Nanobody variants against a glutaredoxin domain-containing protein

Target, a glutaredoxin domain-containing protein from Streptosporangiaceae: MSAISSVLSTTAISFLAAYTLWLVLTNLPRRGYASSFKDADHGGVVLYWRPGCRFCMRLRLRLRFTRLSYHEINIWKDQEAARFVRSVADGNETVPTVTVAGRAMVNPSLQQLIDAVKVSAPQLLPAEDGRKKPSQP

Starting nanobody, numbered sequentially along its chain: QVQLQESGGGLVQAGGSLRLSCAGSGRISDFFQVAWFRQAPGKEREFVSSIYLKADITVYRDSVKGRFTIARDNAANAVYLQMNSLKPEDTAVYYCAAFRLGSPPDYWGQGTQVTVSS

A model of the two together, with the target as the first chain:
């Protein structure tokens, strides 16, 4: 086995792995819908975020691994959303901020968010095995 | 301790209107948020509308936008839900809830029945 043959096999495996990862990432269902404050469904889950917020990015990533549909509002692009966040955070634009059926939470964990959905908007949860939805209320 | 009481429910023909009232034993304006929820028979309780009292911001679930209006009256110490263009699917027990920012307990009323006939 020549060194050239080993390098070519390693390169081919790397391209296959990258292509497989690309297919997986492009086929992940969308969970966050970019919205304005006015257009968001405030009966569901609304995430207020801004560019450069690492806690926001971690929460958004973790939400992609749930089947929870939610609205995302970039507070730098929506003055009414920014005003809302300031009213929640005592004058600060603290993000991430999440509302679940209108109930505001500042910097919630994913578990806190899911628990709130179970109580206030259970129709948004998938079935326990991830393939079925709860009954529509 | 604040106790909430809903009123204004009843039977109405489709296309009609009702105005629900949520009154409290304490100052409602001291809460961060007052919200209306509803629960139809055999269904989960669902959000209808909310008013955020510090910012005077109102929000609605999609299915009631343009038909329902939430408002407060500080002089009457009450929050109202004006429900117009009522549909049979709006039939439910309507609950008023009040929330403080970041702290339990939450306060809930006993509910008022709204029935919309065809």
């Amino acid at each position: 086995m020549s060194a050239i043959s080993s390098v070519l096999s390693t390169t081919a495996i790397s391209f296959l792995a990258a292509y497989t990862l690309w297919l997986v990432l492009t086929n992940l269902p969308r969970r966050g819908y970019a919205s304005s404050f006015k257009d968001a469904d405030h009966g569901g889950v609304v995430l207020y975020w801004r560019p450069g917020c690492r806690f926001c990015m971690r929460l958004r990533l973790r939400l992609r691994f749930t089947r929870l549909s939610y609205h995302e509002i970039n507070i730098w692009k929506d003055q009414e959303a920014a005003r809302f966040v300031r009213s929640v955070a005592d004058g600060n634009e603290t993000v991430p901020t999440v509302t679940v059926a209108g109930r505001a939470m500042v910097n919630p964990s994913l578990q806190q968010l899911i628990d709130a959905v179970k109580v206030s908007a259970p129709q948004l949860l998938p079935a326990e095995d991830g393939r079925k939805k709860p009954s529509q209320p | 301790q604040v106790q909430l009481q809903e009123s204004g429910g009843g039977l109405v023909q489709a296309g009609g209107s009702l105005r629900l009232s949520c009154a409290g034993s304490g100052r409602i304006s001291d809460f961060f948020q007052v919200a209306w929820f509803r629960q139809a028979p055999g269904k989960e309780r669902e959000f209808v509308s909310s008013i955020y009292l510090k910012a005077d911001i109102t929000v609605y679930r999609d299915s009631v936008k343009g038909r329902f209006t939430i408002a407060r009256d500080n002089a009457a110490n009450a929050v109202y839900l004006q429900m117009n263009s009522l549909k049979p699917e709006d039939t439910a027990v309507y609950y008023c809830a009040a929330f403080r920012l970041g702290s339990p307990p939450d306060y809930w009323g006993q509910g008022t029945q709204v029935t919309v006939s065809s």

Every structure and every effect on binding described here is computed, not measured.

1. What happens with I57L and L101P? The binder's Ile57, in CDR2, rests against target Phe37, Arg83 and Phe84, while its Leu101, in CDR3, only grazes target Val88. Prediction: Computed binding goes down. Leu57 keeps the same neighbours and Pro101 makes no lasting contact. Leucine's different branching or proline's constraint on the loop could be responsible. The starting design remains the parent.

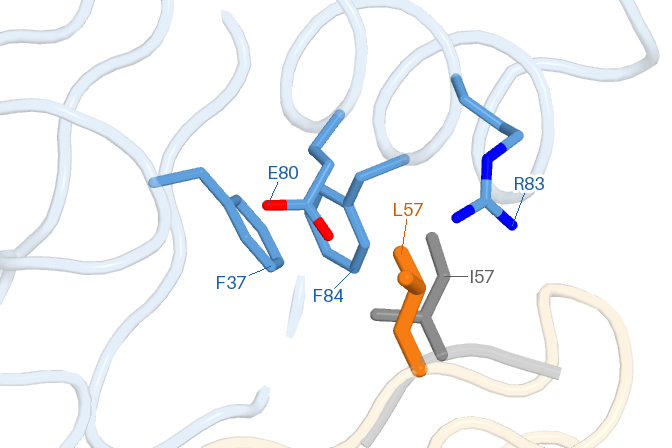
I57L beside target Phe37, Arg83 and Phe84, with the old side chain gray, the new one orange and target residues blue. The close-ups each come from a single predicted structure, whose polar contacts are dashed; the text goes by what most predictions agree on, which may be fewer bonds.

2. How do F32H and D56G fare? Binder Phe32, in CDR1, leans on target Val88, and Asp56, in CDR2, has no stable partner on the target. Prediction: Computed binding is about the same, so the parent stays. His32 still meets Val88 and Gly56 remains free, suggesting that a more polar ring is tolerated at 32.

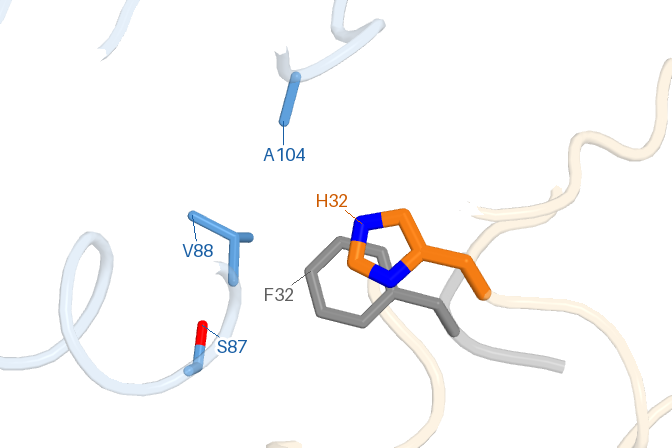
F32H near target Ser87, Val88 and Ala104.

3. What if F32V is paired with Y52L? Binder Phe32 touches target Val88. Tyr52, in CDR2, lies against target Phe84 and Gly102 and hydrogen-bonds to that glycine's backbone. Prediction: The modelled interface deteriorates, and the pair is dropped. Val32 loses its contact, while Leu52 touches Phe84 and Val88 but leaves Gly102. Binder Gln33 gains a hydrogen bond to target Ala104's backbone, and binder Asp62 loses one to target Asp41. Leucine may cover this patch less well than a flat ring.

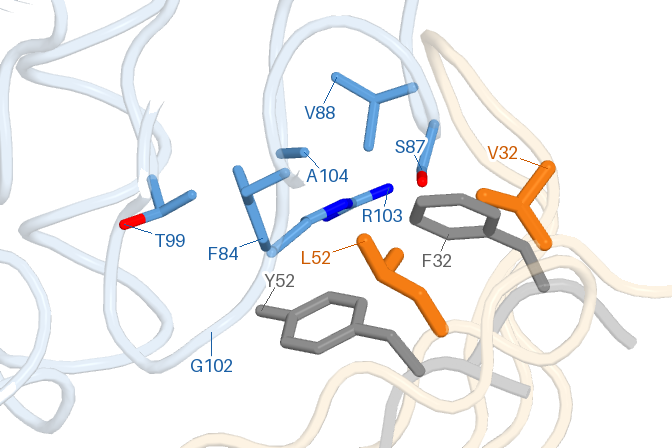
Y52L and F32V with target Phe84, Val88 and Gly102.

4. What do Y52H and V59R do? Binder Tyr52 spans target Phe84 and Gly102, and Val59, also in CDR2, nestles against target Phe37 and His42. Prediction: The variant is far less likely to bind, by the model, and is discarded. It has no reliable placement on the target. Putting polar or charged groups against aromatic surfaces is a plausible cause, though either mutation could dominate.

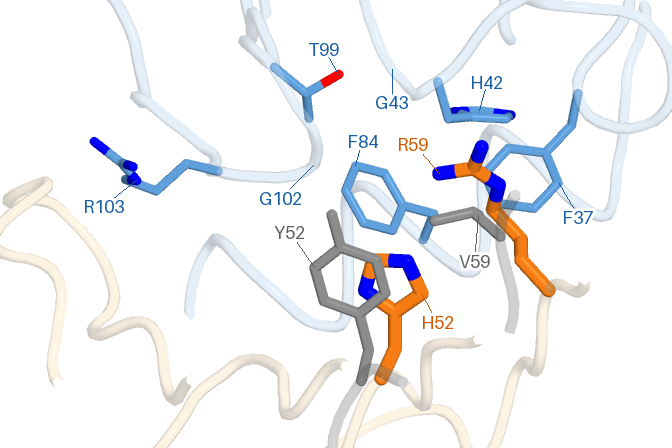
V59R and Y52H with target Phe37, His42, Phe84 and Gly102.

5. And F32G with Y52F? These remove the binder's ring beside target Val88 and the hydroxyl from the tyrosine that hydrogen-bonds to target Gly102. Prediction: The modelled interaction holds roughly steady, and the parent is retained. Gly32 makes no lasting contact, while Phe52 covers Phe84, Val88 and Gly102 without the hydrogen bond. The ring at 52 appears to matter more than its hydroxyl or the side chain at 32.

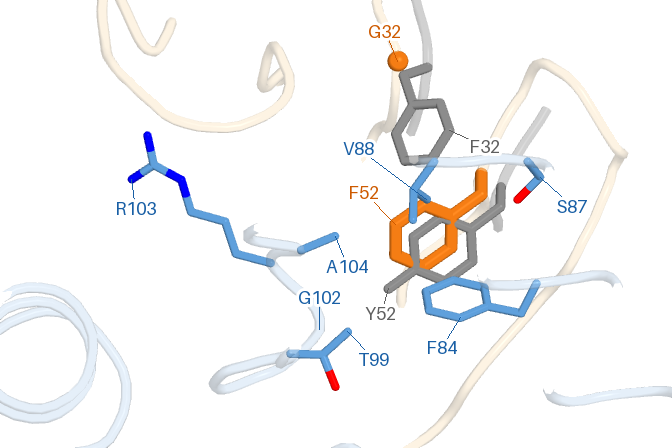
Y52F and F32G with target Phe84, Val88 and Gly102.

6. What follows from Y52S, F99N and R100K? Binder Tyr52 covers target Phe84 and Gly102. In CDR3, Phe99 lies along target Arg103, and Arg100 has no regular partner. Prediction: The combination is predicted to impair binding and is set aside. The binder shifts, with Ser52 hydrogen-bonding to target Ser87, Asn99 just brushing Arg103 and Lys100 free. Binder Gln33 gains contacts with target Arg103 and Ala104, but framework Asp62 and Lys65 let go of target Asp41 and Lys38. The new contacts apparently cannot replace the lost aromatic packing.

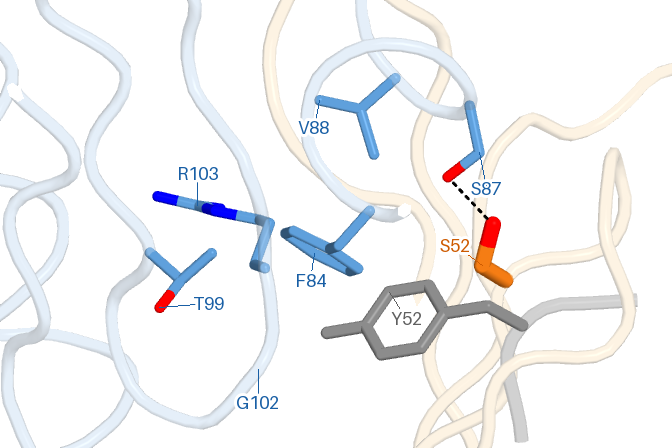
Y52S with target Phe84, Ser87 and Gly102.

7. How does Y52H do alongside I57L? Binder Tyr52 and Ile57 share target Phe84, with the former also touching Gly102 and the latter Phe37 and Arg83. Prediction: Computed binding goes down sharply, leaving the parent in place. No dependable bound arrangement emerges. Both variants with His52 behave this way, hinting that its small polar ring suits the patch poorly.

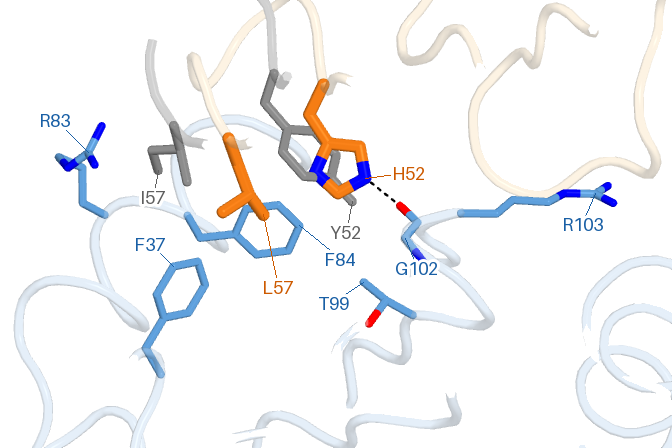
Y52H and I57L with target Phe37, Arg83, Phe84 and Gly102.

8. What does I57F do alone? The binder's isoleucine sits among target Phe37, Arg83 and Phe84. Prediction: The modelled interaction gets weaker, so Ile57 stays. Phe57 keeps those neighbours and adds target Ser87, and binder Ser103's backbone bonds to target Arg103. However, binder Asp62 and Lys65 lose hydrogen bonds to target Asp41 and Ala40. The bulkier ring may disturb how the adjoining framework sits.

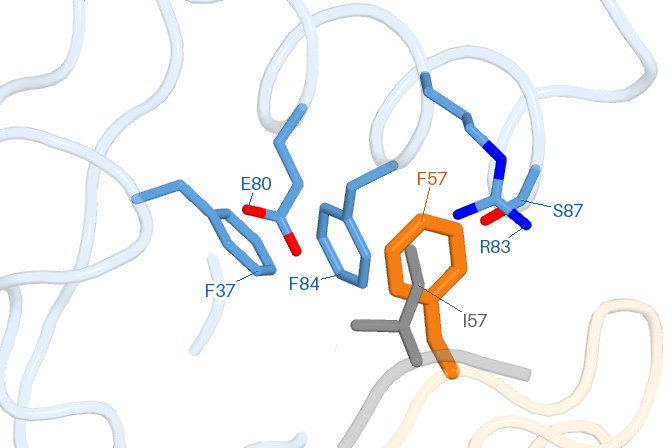
I57F with target Phe37, Arg83, Phe84 and Ser87.

9. What about Y52T, A55Y and F99D together? Binder Tyr52 contacts target Phe84 and Gly102, the backbone of Ala55 in CDR2 hydrogen-bonds to target Arg83, and Phe99 rests on target Arg103. Prediction: The modelled interface deteriorates severely, and none is kept. The binder's position becomes uncertain, so there is no evidence that Asp99 pairs with Arg103. Losing the ring at 52 is one possible cause among the three.

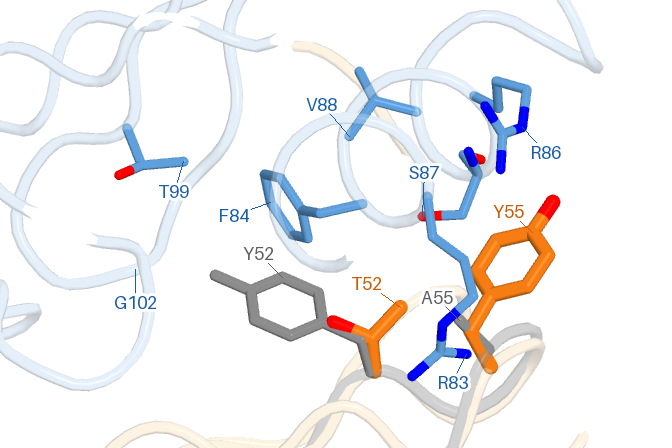
A55Y and Y52T, laid onto the parent's pose, with target Arg83, Phe84 and Gly102.

10. How does the interface respond to V59F and R100N? Binder Val59 touches target Phe37 and His42, while Arg100 has no steady contact. Prediction: By the model, this variant is less likely to bind, and the parent stands. Phe59 additionally reaches target Phe84, and Asn100 stays free. Some packing appears elsewhere, but binder Asp62 and Lys65 lose their hold on target Asp41 and Lys38. As at 57, extra bulk may unseat the framework.

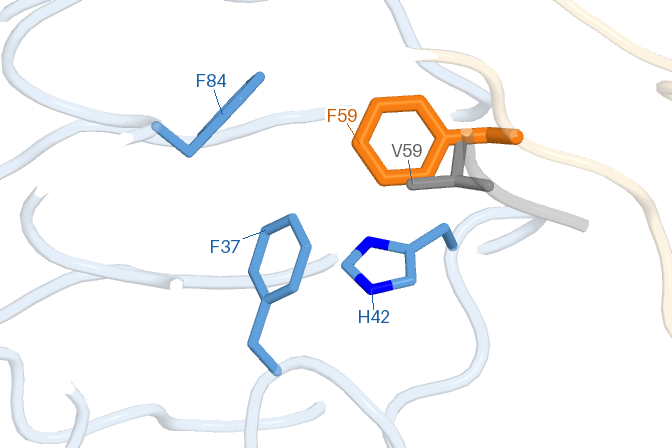
V59F with target Phe37, His42 and Phe84.

11. What comes of Y52G and R100Q? The first removes the binder side chain lying on target Phe84 and Gly102, and the second replaces an arginine with no consistent contact. Prediction: The modelled interaction gets much weaker, and the variant is dropped. No trustworthy complex is found, probably because glycine leaves the Phe84 patch uncovered.

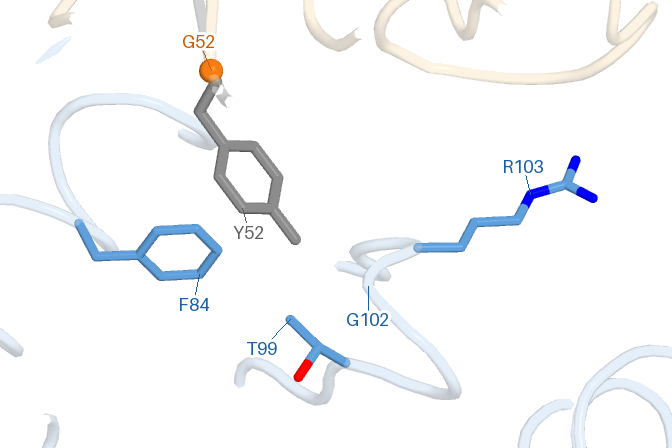
Y52G with target Phe84, Gly102 and Arg103.

12. Where do V59H and L101I lead? Binder Val59 fits against target Phe37 and His42, and Leu101 skims target Val88. Prediction: The pair is predicted to impair binding greatly and is not kept. The binder finds no convincing position. Arginine, phenylalanine and histidine at 59 all accompany losses, suggesting a preference for a compact nonpolar residue, though none is tested alone.

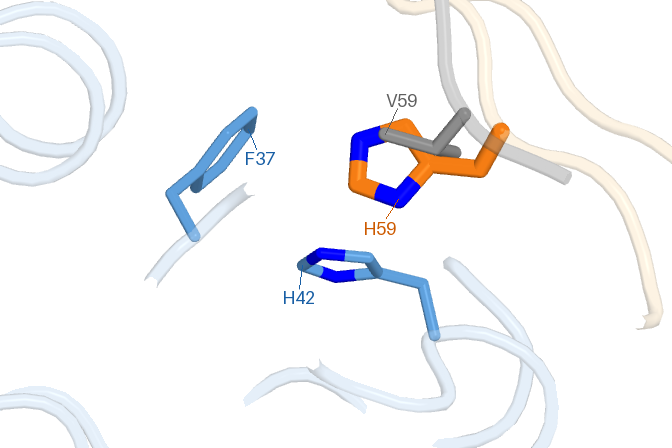
V59H with target Phe37 and His42.

13. What is the effect of A55E? Binder Ala55 engages target Arg83 through a backbone hydrogen bond. Prediction: Computed binding goes up, and this variant becomes the parent. Glu55 preserves that bond, lies along Arg83 and forms a salt bridge with it. Pairing opposite charges is the likely source of the gain.

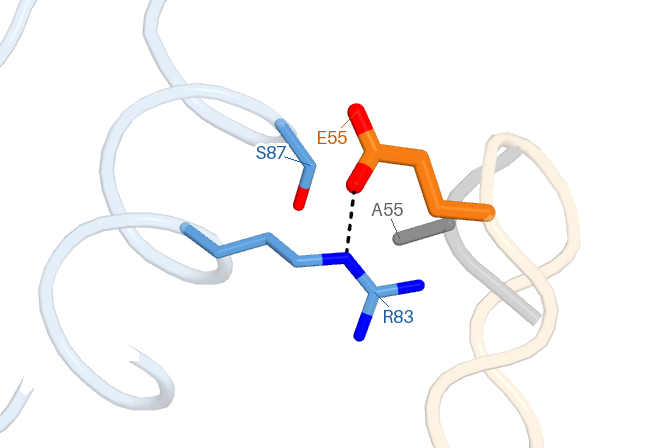
A55E with target Arg83 and Ser87.

14. What do F99R and G102N bring? In the current parent, neither Phe99 nor Gly102 of the binder's CDR3 touches the target consistently. Prediction: The modelled interface improves, and both mutations carry forward. Arg99 hydrogen-bonds to target Ala101's backbone and lies against target Arg103, while Asn102 has no steady contact. Arginines can stack their flat ends despite sharing a charge, which may help here, but the two mutations are not separated.

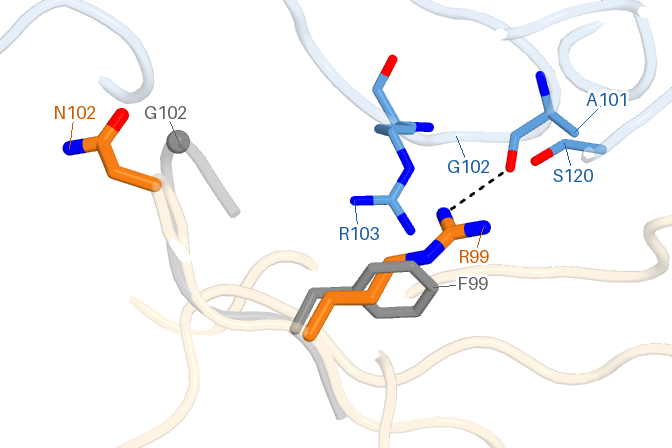
F99R and G102N with target Ala101, Gly102 and Arg103.

15. What if F32H is combined with E55A? Binder Phe32 rests on target Val88, and Glu55 makes the salt bridge to target Arg83. Prediction: The variant is more likely to bind, by the model, and takes over as parent. His32 stays on Val88, while Ala55 keeps only the backbone hydrogen bond. The contacts do not explain the gain, particularly as F32H belonged to a neutral pair earlier. The salt bridge seems dispensable in this setting.

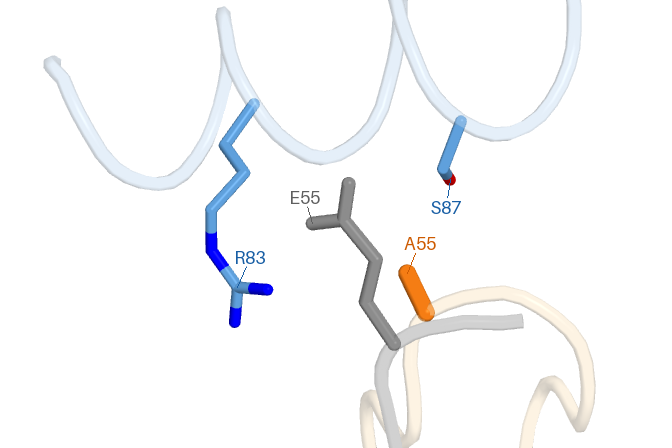
E55A with target Arg83 and Ser87.

16. How do Y52W, D56G and L101S fare? Binder Tyr52 packs against target Phe84 and Gly102 and bonds to the latter's backbone. Asp56 has no stable contact, and Leu101 lightly touches target Val88 and Ala104. Prediction: The modelled interaction gets stronger, and all three enter the parent. Trp52 spans Phe84, Val88 and Gly102 without the hydrogen bond, while Gly56 and Ser101 are free. Binder Gln33 now bonds to target Arg103 and binder Asn102 to Val88's backbone, though Arg99 loses its bond to target Ala101. Tryptophan's broad face plausibly helps, but the credit cannot be assigned to it alone.

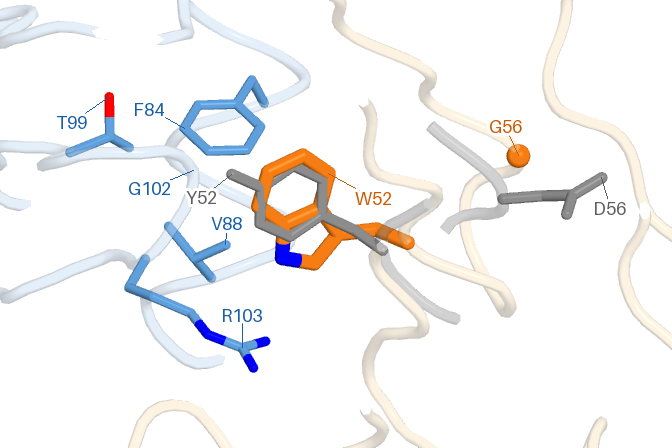
Y52W and D56G with target Phe84, Val88 and Gly102.

17. What happens with R99K and D106Q? In the binder's CDR3, Arg99 lies against target Arg103 and Asp106 forms a salt bridge with it. Prediction: Computed binding goes down steeply, and the parent is kept. Lys99 leaves a positive charge near Arg103 without the packing, Gln106 hardly reaches it, and binder Gln33 loses its hydrogen bond to it. The like charges probably become costly once the compensating acid and packing are gone.

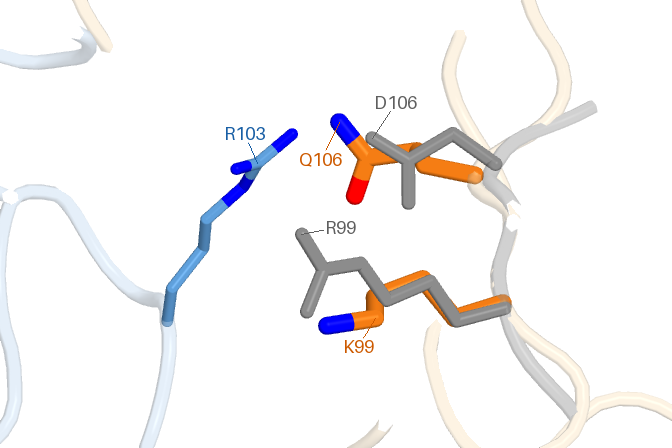
R99K and D106Q with target Arg103.

The best design overall is variant 16, which carries F32H, Y52W, D56G, F99R, L101S and G102N, with alanine restored at 55. Its modelled interface is confident, and its computed binding is far better than at the start.

Final nanobody: QVQLQESGGGLVQAGGSLRLSCAGSGRISDFHQVAWFRQAPGKEREFVSSIWLKAGITVYRDSVKGRFTIARDNAANAVYLQMNSLKPEDTAVYYCAARRSNSPPDYWGQGTQVTVSS

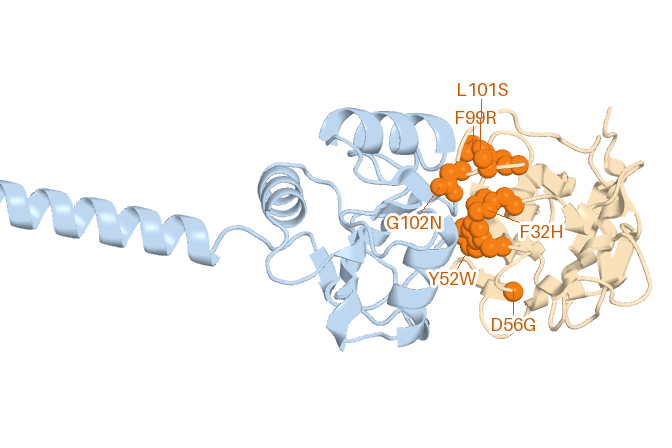
The final complex, with the target pale blue, the binder pale orange and side chains that differ from the start as orange spheres.

What does this target want from a binder? The predictions favor a large, mostly nonpolar aromatic at binder position 52, covering target Phe84, Val88 and Gly102. The best design uses tryptophan, and tyrosine or phenylalanine also serves. They favor compact, branched Ile57 and Val59 against the target's Phe37 and its neighbours. Around target Arg103, they favor an acid at binder 106, accompanied by Arg99 and Gln33. Positions 32, 55 and 56 seem more permissive.

The binder's framework also contributes throughout the best model: Phe47 lies against target His42, Gly43, Ala101 and Gly102, while Tyr60, Asp62 and Lys65 hydrogen-bond along the target stretch from Lys38 to His42. The predictions argue against smaller or polar residues at 52, added bulk at 57 or 59, and making R99K and D106Q together. Since most mutations are tested in combination, these preferences remain inferences.